# Mutating a minibinder against ribosomal protein uL18

The target is large ribosomal subunit protein uL18 from Mycoplasmatota.

Target sequence: MQKSRKDRRVTKHMKIRMHLQGTTEIPRVSVFKSLHNFYAQLINDETHTTLVSSSTKSLSLTTNNIDAVKKVAKDFASKLKNKNITKIVFDRSGYIYHGKVAAFADTLREEGINF

Starting binder sequence: ELAFEFDDSDDVHINGFYDIDKKEFDLLIKVNGKPKFIPLSKEEGIKAVEILLEKIKELGSKYAGQYENVKEFLKEMENQ

Modelled complex:
Amino acid sequence: MQKSRKDRRVTKHMKIRMHLQGTTEIPRVSVFKSLHNFYAQLINDETHTTLVSSSTKSLSLTTNNIDAVKKVAKDFASKLKNKNITKIVFDRSGYIYHGKVAAFADTLREEGINF
Amino acid sequence: ELAFEFDDSDDVHINGFYDIDKKEFDLLIKVNGKPKFIPLSKEEGIKAVEILLEKIKELGSKYAGQYENVKEFLKEMENQ
Repeated sequence: MQKSRKDRRVTKHMKIRMHLQGTTEIPRVSVFKSLHNFYAQLINDETHTTLVSSSTKSLSLTTNNIDAVKKVAKDFASKLKNKNITKIVFDRSGYIYHGKVAAFADTLREEGINF
Repeated sequence: ELAFEFDDSDDVHINGFYDIDKKEFDLLIKVNGKPKFIPLSKEEGIKAVEILLEKIKELGSKYAGQYENVKEFLKEMENQ
């Protein structure tokens, strides 16, 4: 049976979403900002699990500026390396690539994480 | 720290971060692109995650993998 036009649109939408997903071998890094904290997690979209997380809160940092975000990125990268993960897909989570998001991503690359 | 994500790929994106040492739960909910940050106690967080699990279950089997992940998060959060 051939798919209806509605089914084709739904399938296309799901394919686009799947191309943005992480895998077991190349997991997805997702970031979030709140007024007081910066959060990051590494997600395996095949198992729907979080493999690594770090934040300004978990590191007990008293600031949420660029320098604090760089510290989160260094901690995050260390946890990635401990799991032998050097390749990721970076998900900006709807943020543009500058400021804290850029600082986080750039620091990950400086720490040897490929994306 | 324990974390989870729920993403329906359209309107709703939810992230939870539980700080084991401080026993504090942070819930970030984005609906229609508008984020809401909800800091909660451990007990409030458990109740919030239970409500989330019921809502994911109502959405159907499409989200079964994410449902199981959030359920395992809840079990671990309760033990920490």

All structures and binding outcomes here are computed predictions, not measurements.

## 1. p.Phe4Asn

What happens when the binder's aromatic Phe4, on strand 1, becomes a small, polar asparagine?

Result: Predicted affinity falls sharply from that of the starting design, which remains the parent. Phe4 only grazes target Gln41 and Thr50, and the mutant cannot be placed reliably, so the contacts do not explain the loss.

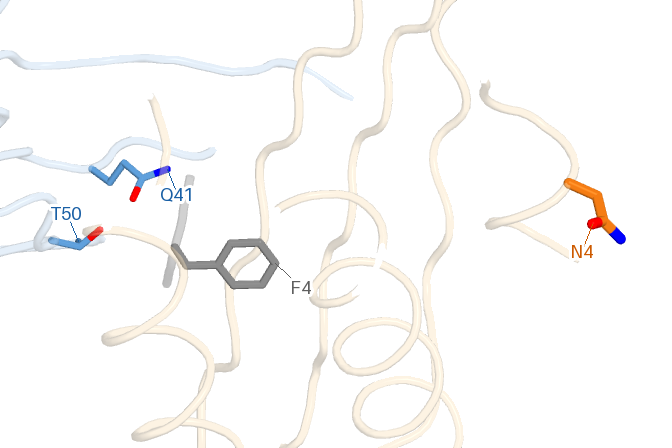
The p.Phe4Asn mutant overlaid on the parent's pose, with the old side chain gray, the new one orange, and target Gln41 and Thr50 blue. Only one of the repeated predictions is pictured each time, with dashes for its possible hydrogen bonds; the discussion ignores those that don't recur across predictions.

## 2. p.Asn15Met

How does a nonpolar methionine compare with the binder's Asn15 on strand 2?

Result: Predicted affinity holds steady. Methionine keeps the contact with target Phe32 and trades a hydrogen bond to Gln41 for packing against Ser30. Elsewhere the binder gains hydrogen bonds and loses packing, so the changes may cancel. The parent is kept.

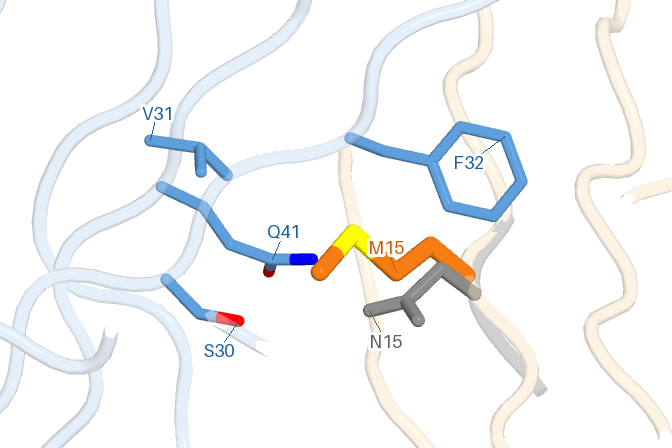
p.Asn15Met beside target Ser30, Phe32 and Gln41.

## 3. p.Glu5Asp

Does it matter if binder Glu5, on strand 1, is shortened but keeps its charge?

Result: Predicted affinity falls, and Glu5 stays. It forms a salt bridge with target Arg28 and rests against Ile43, whereas the mutant's binding mode is uncertain. Aspartate may be too short to reach these partners.

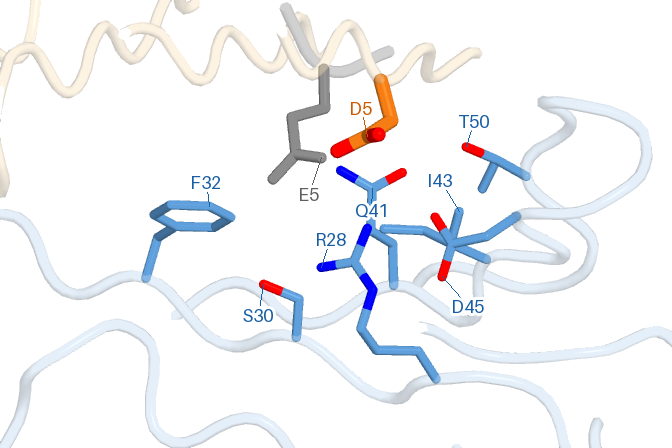
p.Glu5Asp with target Arg28, Ile43 and Asp45.

## 4. p.Phe17Leu

What if leucine replaces the binder's Phe17 on strand 2?

Result: There is a large fall in predicted affinity, and no dependable pose. The parent's ring lies against target Phe32, Tyr39 and Gln41. Leucine is also hydrophobic, but probably lacks the broad, flat face that suits this aromatic patch. Phe17 is retained.

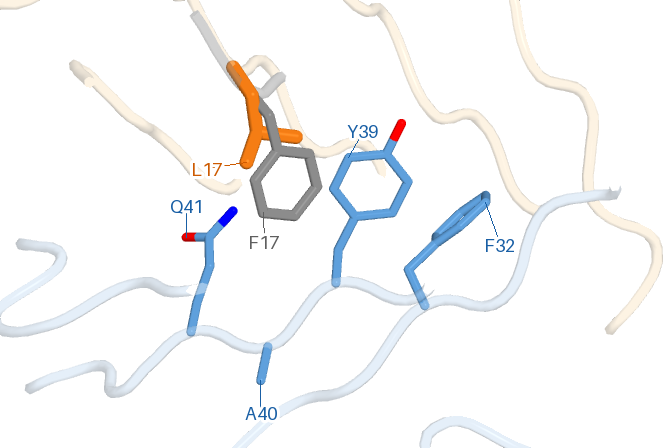
p.Phe17Leu among target Phe32, Tyr39 and Gln41.

## 5. p.Glu1Tyr

How does tyrosine fare in place of the binder's N-terminal glutamate?

Result: Predicted affinity falls steeply, so the mutation is dropped. Glu1 hydrogen-bonds to target Ser53, Ser55 and the Ser54 backbone, and touches Ser58. The mutant has no trustworthy placement. A carboxylate can accept several hydrogen bonds at once, which likely suits these serines better than a bulky ring does.

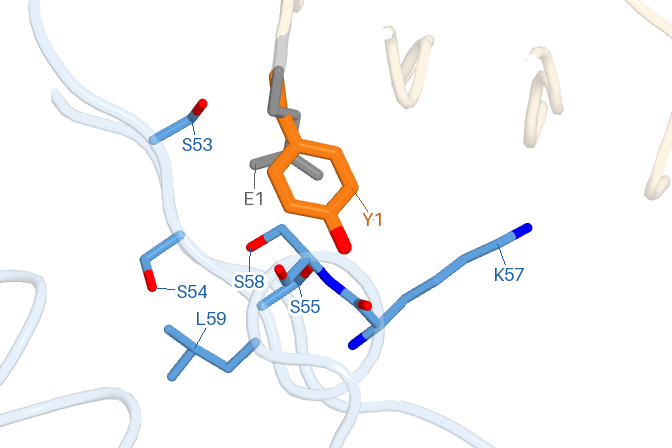
p.Glu1Tyr overlaid on the parent's pose near target Ser53, Ser54, Ser55 and Ser58.

## 6. p.Glu24Lys

What follows from reversing the charge of binder Glu24 on strand 3?

Result: The mutant's predicted affinity falls far below the parent's, and its pose is unresolved. Glu24, which is kept, packs against target Lys57 and forms a salt bridge with it. Lysine presumably turns that attraction into repulsion.

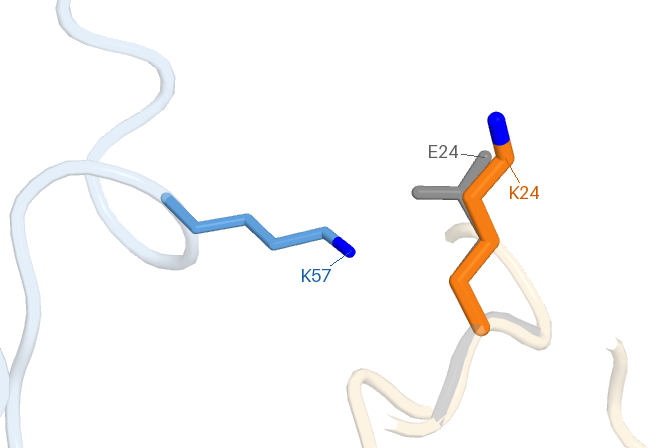
p.Glu24Lys overlaid on the parent's pose beside target Lys57.

## 7. p.Glu5His

What does histidine do in place of the binder's Glu5?

Result: Predicted affinity is about unchanged, and the parent stands. The salt bridge from this position to target Arg28 goes, but so does the like-charge pairing with Asp45. Histidine instead packs against target Ile43, His48 and Thr49 and hydrogen-bonds to Thr50. Taken with the aspartate mutant, this suggests that reach matters more here than charge.

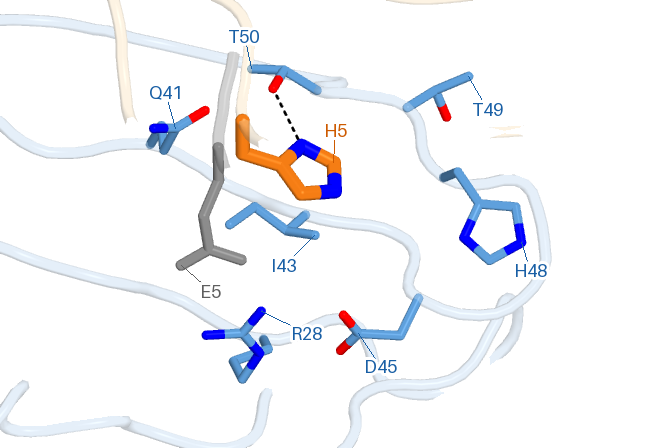
p.Glu5His with target Arg28, Ile43, His48, Thr49 and Thr50.

## 8. p.Asn69Glu

On helix 2, what is the effect of turning binder Asn69 into glutamate?

Result: Predicted affinity falls, and the complex is no longer modelled reliably. Asn69 sits against target His48 and hydrogen-bonds to its backbone. An amide can donate a hydrogen bond and a carboxylate cannot, which may account for the loss. Asn69 stays.

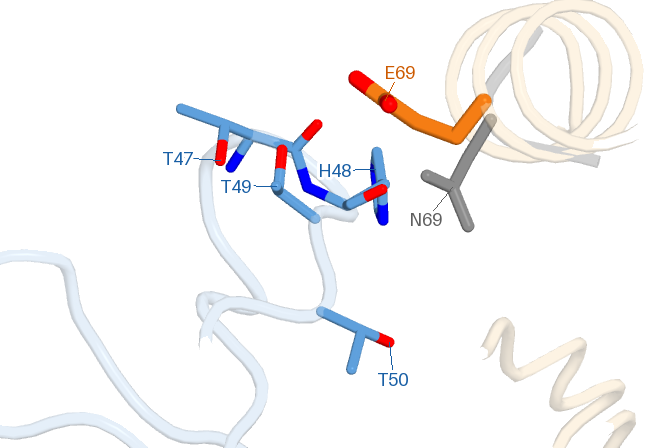
p.Asn69Glu near target Thr47, His48 and Thr49.

## 9. p.Asp19Phe

What if the binder's Asp19, on strand 2, becomes phenylalanine?

Result: Predicted affinity rises sharply. Aspartate only brushes target Lys57 and Ser58, while phenylalanine packs against both and against Tyr39. The ring probably fills space beside the tyrosine and the lysine's hydrocarbon stem. Binder Lys22 also gains contact with target Lys57. This mutant becomes the parent.

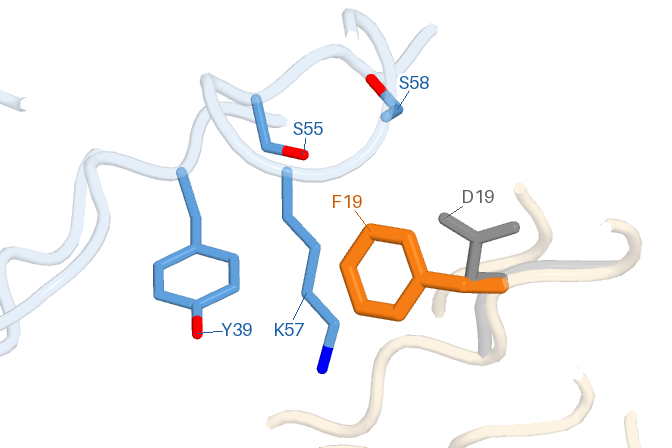
p.Asp19Phe beside target Tyr39, Lys57 and Ser58.

## 10. p.Glu72Arg

Does swapping binder Glu72 for arginine on helix 2 make a difference?

Result: Predicted affinity stays level, and the mutation is set aside. Glutamate has no lasting contact with the target, and arginine merely skims its Thr47, His48 and Thr49, apparently too lightly to matter.

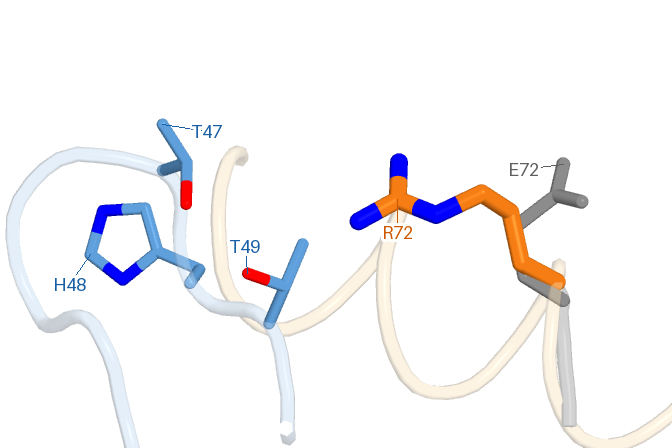
p.Glu72Arg near target Thr47, His48 and Thr49.

## 11. p.Gln66Asn

How does a shorter amide do at binder Gln66, also on helix 2?

Result: Little changes in predicted affinity. Both side chains lean on target His48, so that contact seems to tolerate either length. The parent keeps Gln66.

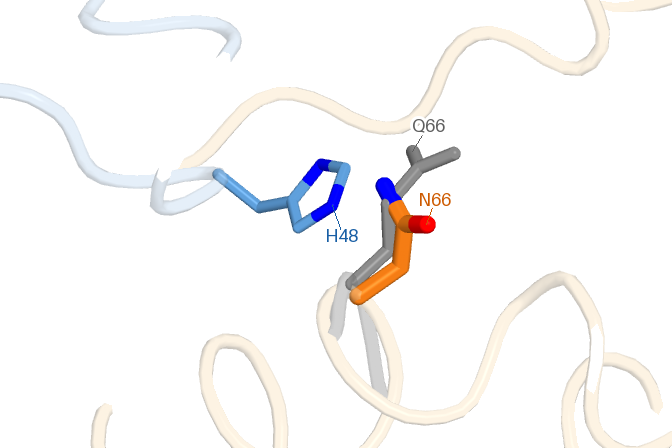
p.Gln66Asn next to target His48.

## 12. p.Ala48Val

What happens when the binder's Ala48, in helix 1, grows into valine?

Result: Predicted affinity falls, so alanine stays. Neither residue makes steady contact with the target, leaving the loss unexplained at the interface. A branched valine might disturb the helix or the binder's own packing.

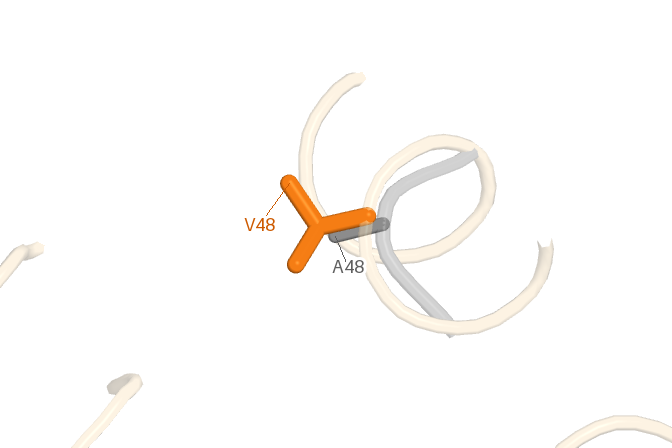
p.Ala48Val, with no target residue near enough to draw.

## 13. p.Glu1Lys

What if the binder begins with lysine instead of glutamate?

Result: Predicted affinity falls a long way. In this parent, Glu1 hydrogen-bonds to target Ser53, Ser58 and the Ser54 backbone. Lysine hardly reaches Ser53, and binder Ala3 loses its backbone hydrogen bond to target Thr50. As with tyrosine, the likely cost is the missing carboxylate, and Glu1 is retained.

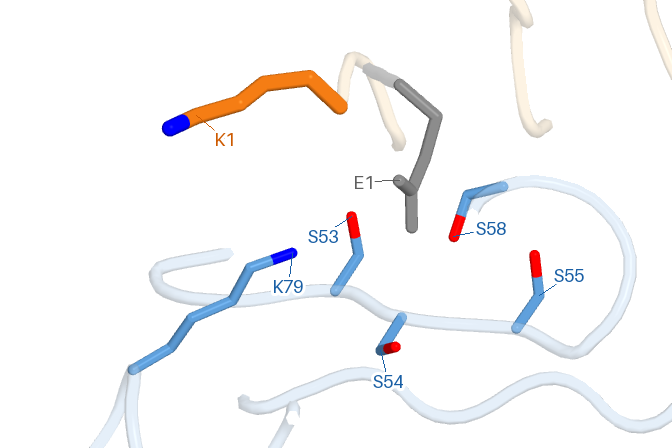
p.Glu1Lys with target Ser53, Ser54 and Ser58.

## 14. p.Asp7Arg

How does arginine compare with the binder's Asp7 on strand 1?

Result: Predicted affinity rises. Aspartate hydrogen-bonds to target His19. Arginine instead forms salt bridges with target Asp45 and Asp91, hydrogen-bonds to the Leu20 backbone and packs against Arg28. These gains appear to outweigh having Arg28's positive charge nearby. The mutation joins p.Asp19Phe in the parent.

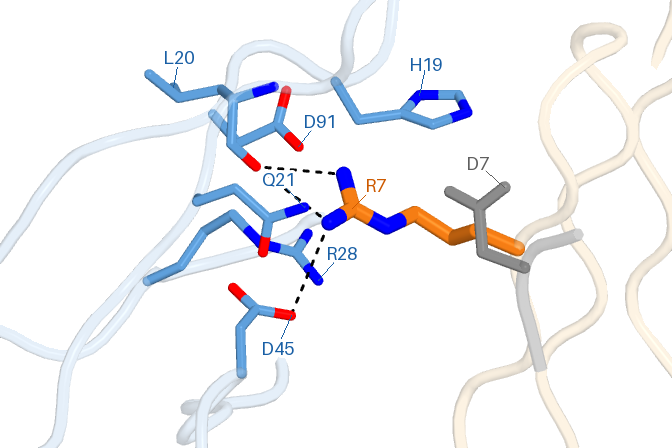
p.Asp7Arg among target His19, Leu20, Arg28, Asp45 and Asp91.

## 15. p.Arg7Ser

What if that same binder position now takes a small, neutral serine?

Result: Predicted affinity falls. Serine makes no persistent target contact, giving up the salt bridges to target Asp45 and Asp91. With aspartate also ranking below arginine, the site seems to favor length and positive charge. Arg7 remains.

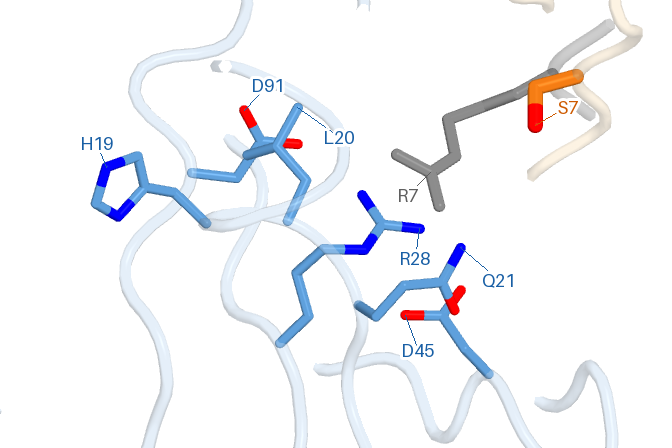
p.Arg7Ser with target Leu20, Arg28, Asp45 and Asp91.

## 16. p.His13Arg

What comes of replacing binder His13, on strand 2, with arginine?

Result: A rise in predicted affinity makes this mutant the parent. Histidine scarcely meets target His19, whereas arginine forms a salt bridge with Asp91 and both packs against and hydrogen-bonds to Ser93. Its reach probably pays for its closeness to target Arg28. Binder Lys30 also gains packing against target Phe32 and Tyr95.

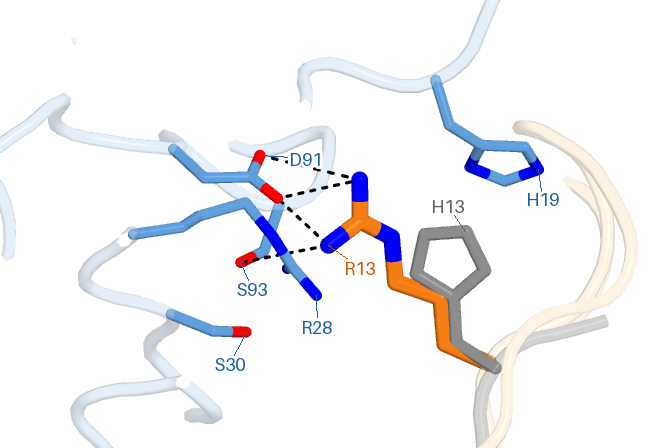
p.His13Arg near target His19, Arg28, Asp91 and Ser93.

## 17. p.Glu72Arg

With Arg7 and Arg13 in the binder, how does arginine fare at position 72?

Result: Predicted affinity again hardly moves, and Glu72 is kept. Arginine now hydrogen-bonds to the backbone of target His48, but binder Asn69 loses its own bond there and Gln66 loses its packing. The new contact seems only to replace existing ones.

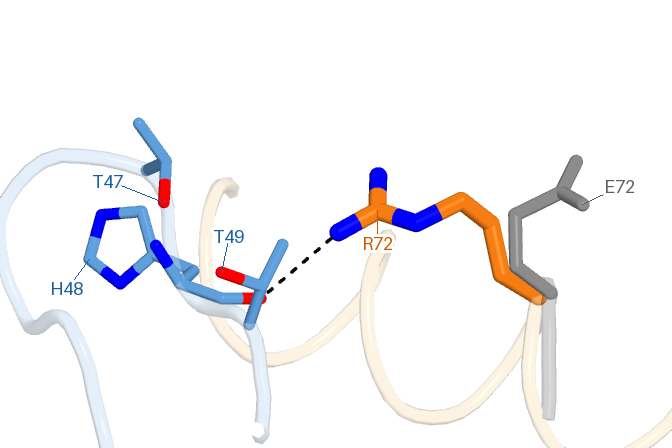
p.Glu72Arg beside target Thr47, His48 and Thr49.

## 18. p.Gln66Glu

Does a negative charge at binder position 66 change anything?

Result: Predicted affinity is much the same, and the parent carries on. Glutamate rests against target His48 as glutamine and asparagine do, suggesting an undemanding contact.

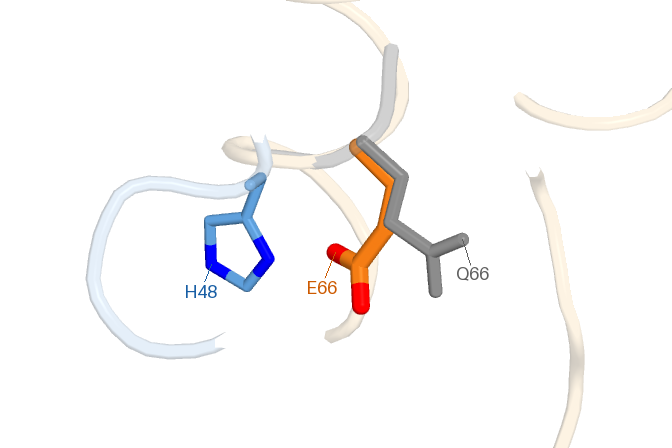
p.Gln66Glu next to target His48.

## 19. p.Phe37Glu

On strand 4, what happens when the binder's Phe37 becomes glutamate?

Result: Predicted affinity rises, and the mutation is kept. In the parent, phenylalanine packs only against target Ser34. Glutamate hydrogen-bonds to Ser34, His36, Asn37 and Tyr39 and packs against Ser34 and Tyr39, so this polar patch likely prefers an acceptor to a ring. The gain comes despite losses elsewhere, including binder Arg7's salt bridge to target Asp91 and binder Phe19's contact with target Tyr39.

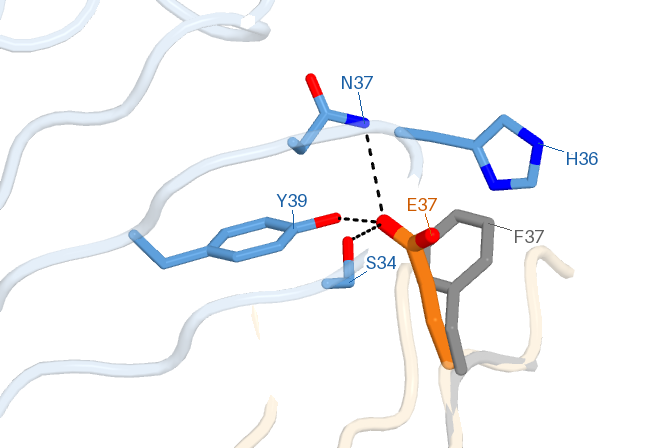
p.Phe37Glu, with the old binder overlaid on the new pose, near target Ser34, His36, Asn37 and Tyr39.

## The best design and what the predictions favor

The top-ranked design carries p.Asp7Arg, p.His13Arg, p.Asp19Phe and p.Phe37Glu. Its predicted affinity is far above the starting design's, and its interface is modelled with confidence.

Final binder sequence: ELAFEFRDSDDVRINGFYFIDKKEFDLLIKVNGKPKEIPLSKEEGIKAVEILLEKIKELGSKYAGQYENVKEFLKEMENQ

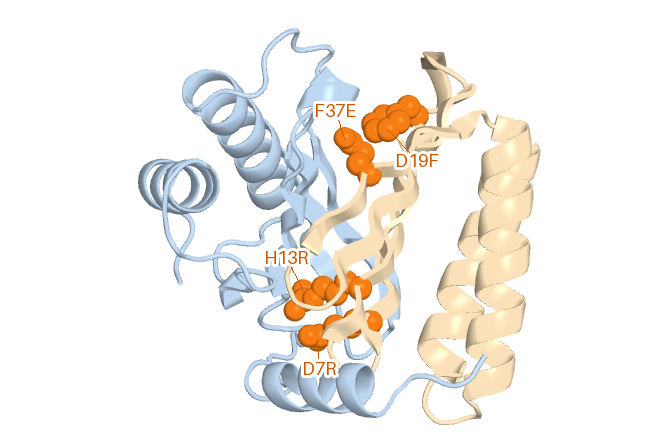
The final complex, with the target pale blue, the binder pale orange and the side chains that differ from the start as orange spheres.

The predictions favor aromatic rings at binder positions 17 and 19, the first against target Tyr39 and Gln41, the second against Lys57 and Ser58. They favor glutamate at binder position 1 for the target serines around Ser53, at 24 for target Lys57, and at 37 for the polar patch from target Ser34 to Tyr39. Arginines at binder positions 7 and 13 reach target Asp45 and Asp91, respectively.

Elsewhere on the binder, position 5 accepts glutamate or histidine, and positions 66 and 72 tolerate the substitutions tried. Asn69 is best kept, as are Phe4 and Ala48, although target contacts do not explain those last two. The predictions argue against short side chains at binder positions 5 and 7, leucine at 17, lysine at 24 facing target Lys57, and tyrosine or lysine in place of Glu1.